Mutations in a minibinder against a Bdellovibrio putative phosphodiesterase

The target was a putative phosphodiesterase from Bdellovibrio, or possibly one domain of it.

Target sequence: MMGHRGARDRAPENTLRSFEFALQSGVAAVEFDIHESRDGVWVVHHDDTLDRTTTSTGRVGACTWAELSQVRTNEGDSLPRLEQVLELFKRAPTQLQIEVKSPGNFRALADLLEKNFPAERLTVISFNHRWLREFRDHSSIKTTCLLFGLPLNPVQIMESAKAQGISLSVNWIDQQLVAECHAAGFSVTAWNANDEATYQKMKQLGVDCLGTDVPFTAASWV

Starting binder sequence: MRKNLSEEEKEELFQYIKEELPPLVKEVKAFLIAEHAAGGITPETLKEKKRLEDKYKGLVIEYQDYAGVSKDEEKIEQLEAQIIEIASPIH

All structures and binding effects described here were computed, and none was tested by experiment.

1. The first trial made H91Q at the binder's C terminus. This histidine lay against target E31, F127, L146 and W191, hydrogen-bonded to E99, and used its backbone to bond with H4, R5 and H46. Computed binding went down, and the starting design stayed the parent. The variant could not be placed reliably on the target. Glutamine can still form hydrogen bonds, so it may have lacked the shape needed to fill this pocket.

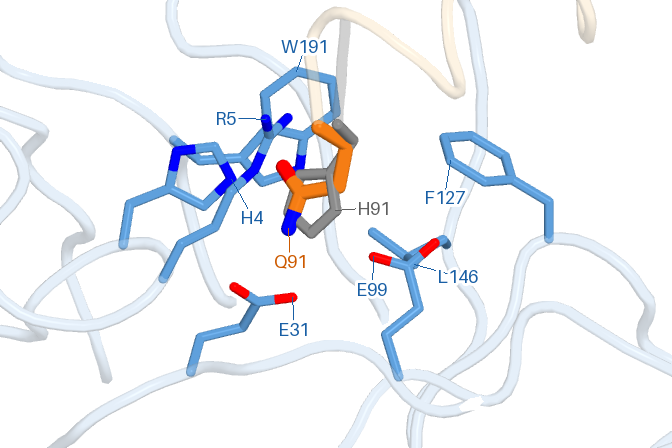
H91Q is shown with the old side chain in gray, the new one in orange, and target residues including E99, F127 and W191 in blue. Dashes in these pictures mark polar contacts in a single prediction; a bond that most other predictions lack is treated as absent in the text.

2. L46V shortened a leucine in the binder's second helix that rested on target N194. Predicted binding was about the same, and the parent was kept. Valine made no consistent contact, while binder Y63 met target F148 and binder A87 left it. The contact with N194 apparently contributed little.

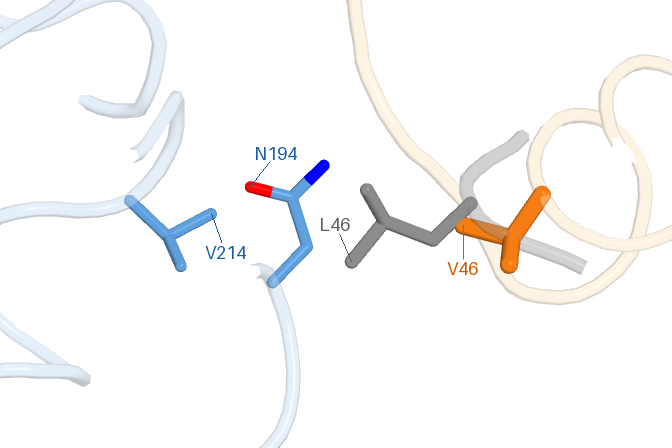
L46V is shown with target N194 and V214.

3. This trial paired L32E with K49F. Binder L32, in the first helix, only grazed target R52, while K49, in the second, formed a salt bridge with target D213 close to the positive R8. Together they left computed binding essentially unchanged and were not kept. E32 sat near the similarly charged target D47, F49 found no lasting partner, and binder I90 lost its backbone bond to target R5. Relief of the repulsion from R8 may have offset these costs.

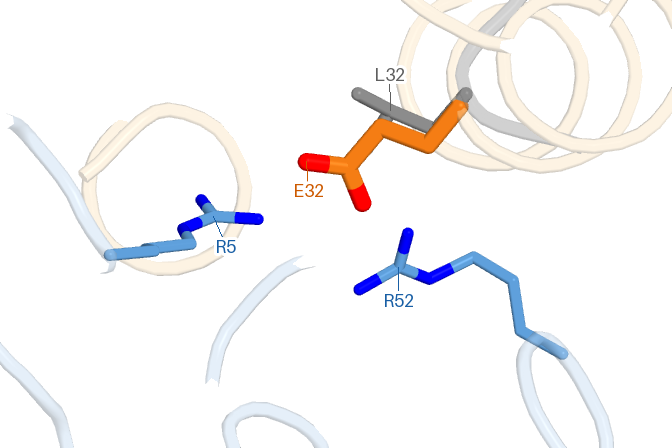
L32E is shown with target R5 and R52.

4. Next came I90S, at the end of the third helix, where isoleucine leaned on target W191 and its backbone hydrogen-bonded to R5. The mutation was expected to hurt badly and was dropped. No dependable model of the complex emerged. Serine offers the same backbone groups, so the likelier cause was the loss of nonpolar bulk that helped seat the binder's tail.

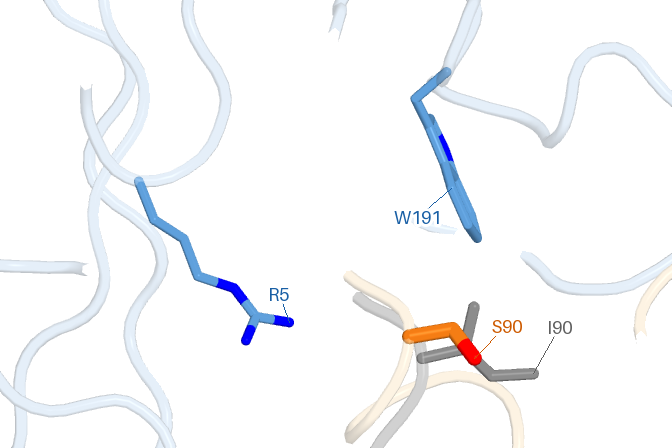
I90S is shown with target R5 and W191.

5. E53W replaced a second-helix glutamate that only brushed target N171. Computed binding fell, so glutamate stayed. The variant's position on the target was uncertain, and the faint original contact explained little. Perhaps a bulky indole fitted poorly beside this polar spot.

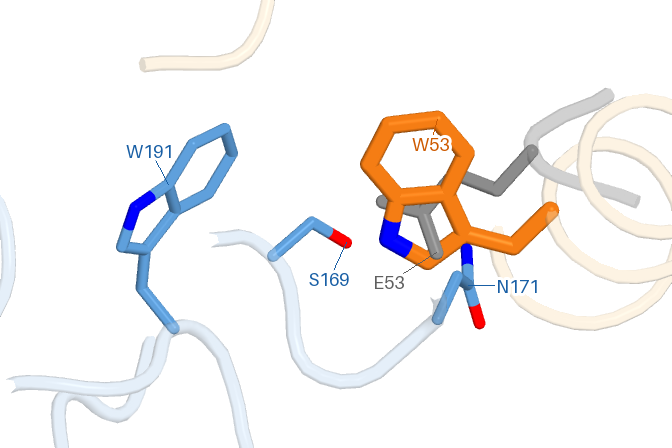
E53W is shown with target S169, N171 and W191.

6. I33E and K49D introduced acids together. Binder I33, in the first helix, had rested against target R52, and K49 had paired with target D213. The combination was expected to hurt and was set aside. It gave no trustworthy bound arrangement. Since K49 had been replaced without net cost in trial 3, losing its salt bridge seemed an incomplete explanation. Repulsion between D49 and target D213, or lost packing at position 33, could have contributed.

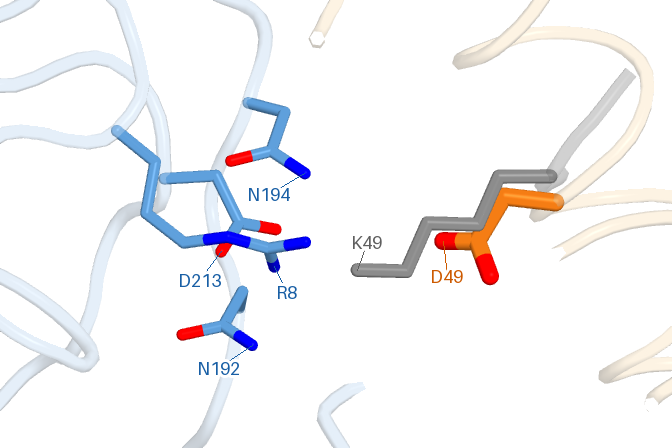
K49D is shown with target R8, N192, N194 and D213.

7. The next trial combined I41Y and I84F. Binder I41, in the loop between the first two helices, nestled against target R8, D9, D213 and V214, while I84, in the third helix, lightly touched target F148. Predicted binding declined, and both isoleucines remained. The complex could not be modeled with confidence. Either aromatic ring might have crowded its surroundings, but their effects could not be separated.

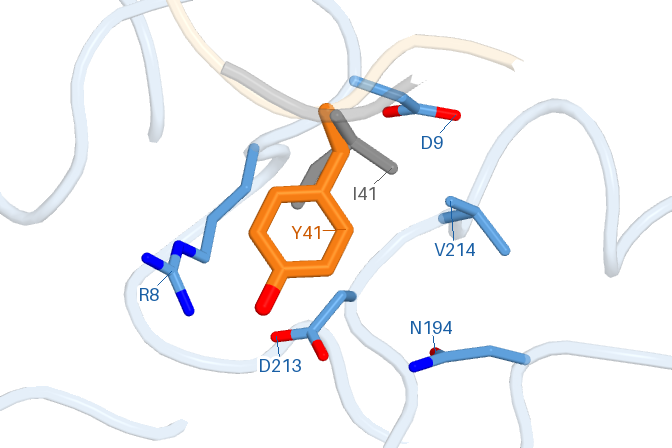
I41Y is shown with target R8, D9, N194, D213 and V214.

8. H91L returned to the terminal histidine, which bonded to target E99 amid F127, L146 and W191. Computed binding dropped steeply, and the parent stood. Again there was no reliable placement. Leucine has neither a ring nor polar side-chain atoms, and it fared worse than glutamine, suggesting that the pocket favored both histidine's shape and its hydrogen bonding.

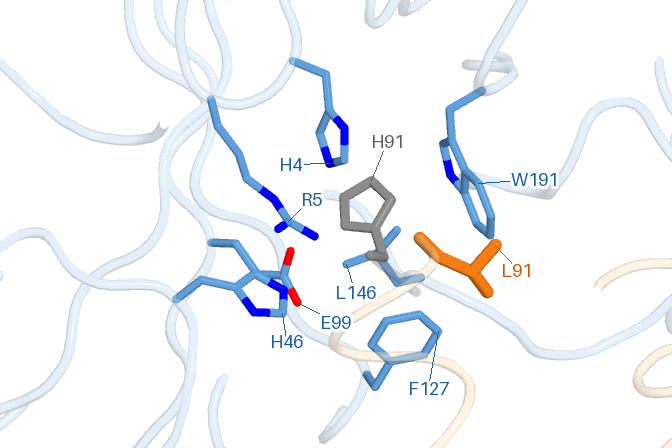
H91L is shown with target residues including H46, E99, F127 and W191.

9. Y56R and K57V changed neighbors in the second helix. Binder Y56 skimmed target F148, while K57 lay along target N171 and W172 and hydrogen-bonded to the N171 backbone. This pair was expected to hurt and went no further. How the variant would sit was unclear. Valine lacks lysine's reach and its amino group, which offered a plausible reason, although the arginine could also have been responsible.

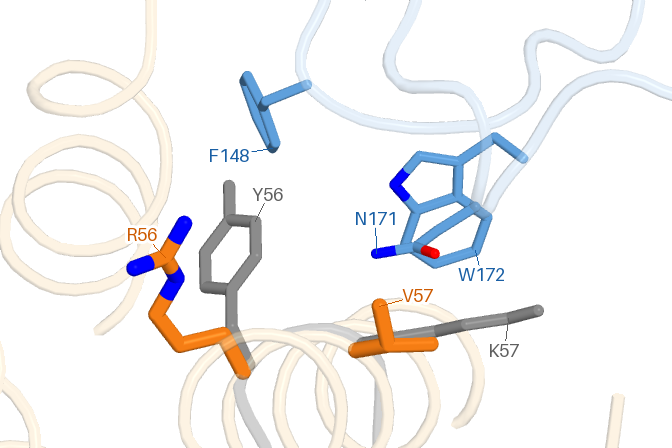
K57V and Y56R are shown laid onto the parent's pose, with target F148, N171 and W172.

10. I41P altered the loop isoleucine that contacted target R8, D9, D213 and V214. Computed binding went up, and this variant became the parent. Proline kept R8, D213 and V214 but gave up D9. Binder H36 also lost its hydrogen bond to target N74, and binder A87 its contact with target F148. The contacts therefore did not explain the gain. Proline restricts the backbone and may have held the loop in a suitable shape.

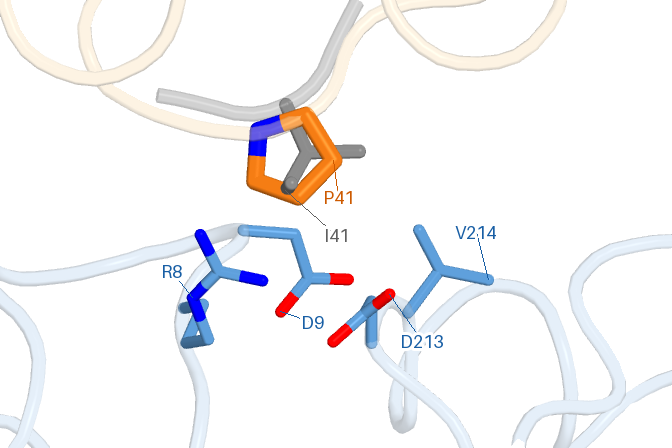
I41P is shown with target R8, D9, D213 and V214.

11. S88L replaced a third-helix serine that bonded to target H46 and K101 through its backbone and to K101 through its hydroxyl. Little changed in predicted binding, and serine was retained. Leucine kept the backbone bond to K101 and settled against target F127 and F148. Elsewhere, binder P41 reached target D9, and binder K57 lay against target N171. New packing may have balanced the lost hydrogen bonds.

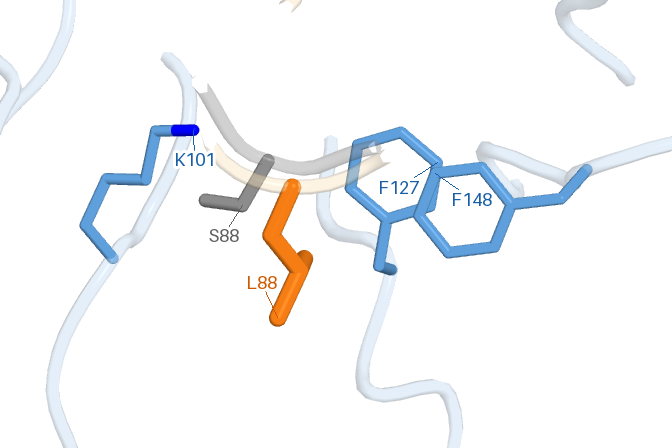
S88L is shown with target K101, F127 and F148.

12. This trial joined the reversion P41I to V60W. Binder P41 touched target R8, D213 and V214, and V60, in the second helix, sat against target F148 and W172. Computed binding went down, leaving the parent in place. I41 touched only R8 and D213, whereas W60 added target G149. Binder H36 regained target N74, and binder Y56 met target W172. Given trial 10, removing proline could account for the decline, so tryptophan was not shown to be harmful.

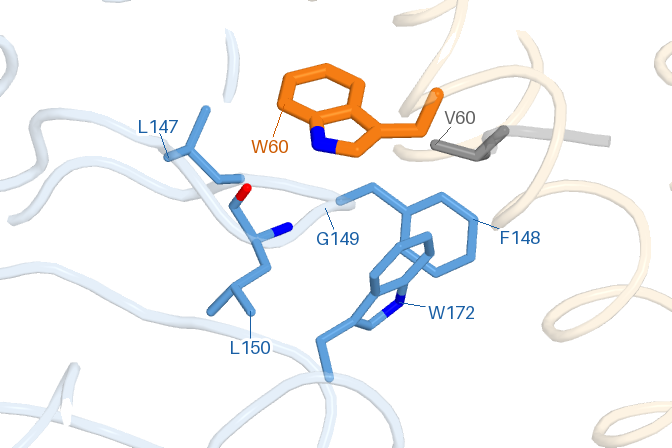
V60W is shown with target residues including F148, G149 and W172.

13. S88N revisited the serine that hydrogen-bonded to target H46 and K101. The mutation was expected to help, and it joined P41 in the new parent. Asparagine preserved the same bonds, and binder H36 recovered its bond to target N74. That bond had not tracked with improvement in trials 10 and 12, so the contacts offered no clear explanation. The amide may simply have met K101 at a better angle in this parent.

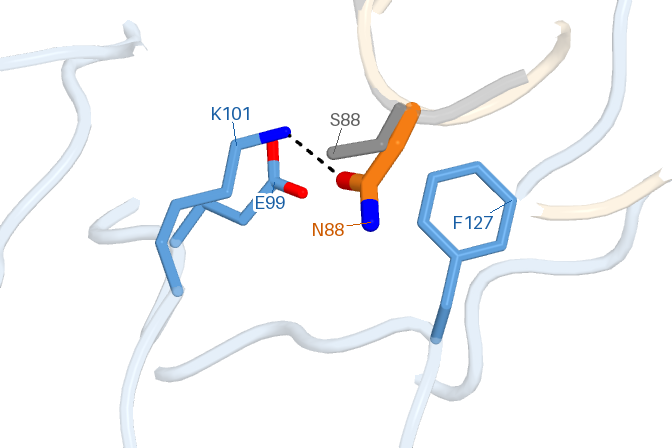
S88N is shown with target E99, K101 and F127.

14. D54Q and P89K came together. Binder D54, in the second helix, scarcely reached target N171, and P89, in the third, made a backbone hydrogen bond to target R5. Computed binding rose sharply, and both mutations were carried forward. Q54 now hydrogen-bonded to N171, while K89 only grazed target R5 and H46. Binder K50 gained a salt bridge to target D195, binder E53 a hydrogen bond to N171, and binder I90 a backbone bond to R5. Glutamine may have organized this polar patch, and removing a helical proline may have eased the tail into place, but neither mutation was tested alone.

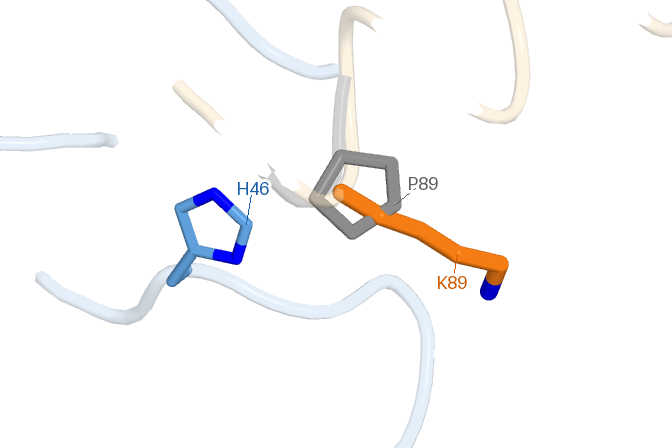
P89K is shown with target H46.

15. N88S restored serine where asparagine now rested on target F127 and made backbone bonds to H46 and K101. The reversion was expected to make little difference, and N88 stayed. Serine kept those contacts and added a side-chain bond to K101, while binder I84 reached F127. Asparagine's earlier advantage thus seemed to depend on the surrounding sequence.

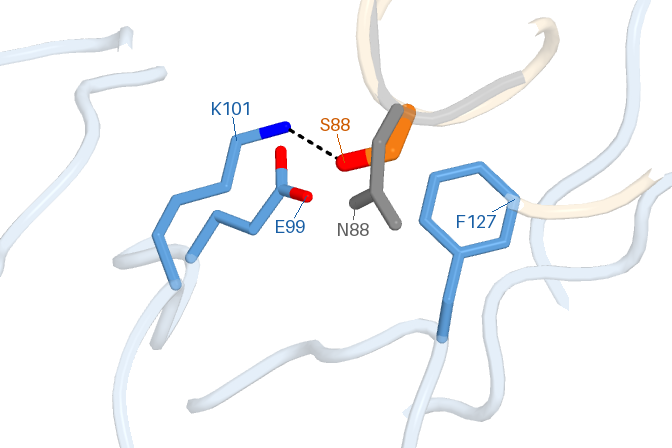
N88S is shown with target E99, K101 and F127.

16. L46I was paired with N88M. Binder L46 contacted target N194, and N88 contacted target H46, K101 and F127. Computed binding held about level, and neither mutation was adopted. Both new residues reproduced the old contacts. This fitted the tolerance seen earlier at both positions, probably because isoleucine resembles leucine and the hydrogen bonds at position 88 came from the backbone.

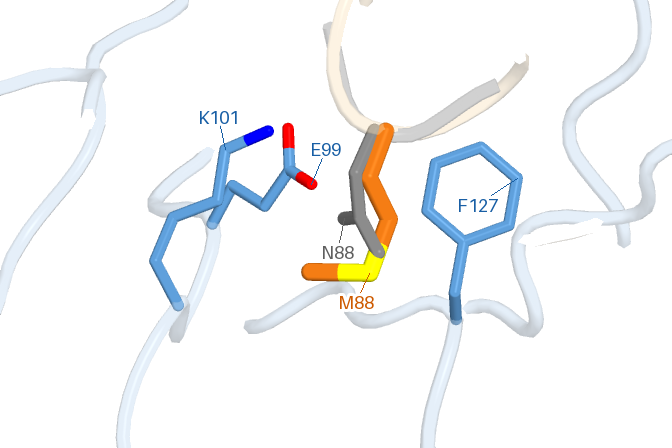
N88M is shown with target E99, K101 and F127.

17. K89N replaced the lysine that made only glancing contact with target R5 and H46. Predicted binding hardly moved, and lysine was kept. Asparagine formed a backbone hydrogen bond to R5. The gain in trial 14 therefore probably did not require lysine's charge, leaving D54Q, the removal of proline, or both as likely sources.

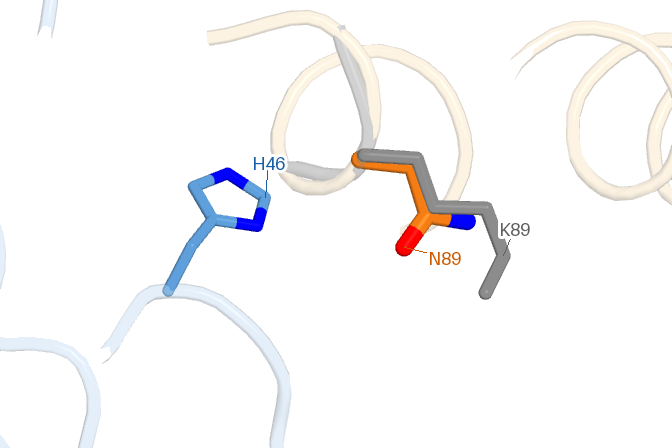
K89N is shown with target H46.

The best design overall came from trial 14. It carried I41P, D54Q, S88N and P89K, had a confidently modeled interface, and was predicted to bind far better than the start.

Final binder sequence: MRKNLSEEEKEELFQYIKEELPPLVKEVKAFLIAEHAAGGPTPETLKEKKRLEQKYKGLVIEYQDYAGVSKDEEKIEQLEAQIIEIANKIH

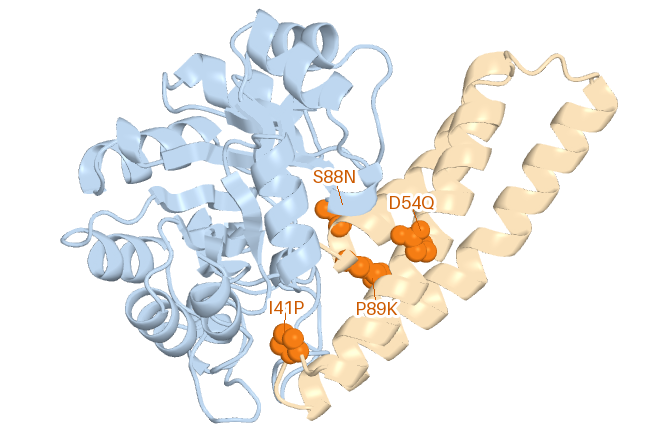
The whole final complex is shown with the target in pale blue, the binder in pale orange, and side chains that differ from the start as orange spheres.

Against this target, the predictions favored a binder anchored by its C terminus. That meant histidine at 91, bonding to target E99 among F127, L146 and W191, and a nonpolar isoleucine at 90, with the tail's backbone bonding to target H4, R5, H46 and K101. Binder position 88 accepted several side chains, with asparagine ahead in one setting, and position 89 took lysine or asparagine about equally well.

Elsewhere, the models favored proline at binder position 41, against target R8, D213 and V214. They also favored long polar side chains along the second helix, with K50 facing target D195 and E53, Q54 and K57 around target N171, although Q54 was assessed only alongside the loss of P89. Binder V60, I61 and the third helix's nonpolar face covered the target's F148 and W172 patch, but their individual needs were not established. Position 46 tolerated other aliphatic residues.

The predictions argued most strongly against leucine at binder position 91 and serine at 90, and also against glutamine at 91 and tryptophan at 53. As pairs, they disfavored acids at 33 and 49, aromatics at 41 and 84, and Y56R with K57V. Extra contacts alone did not guarantee better computed binding.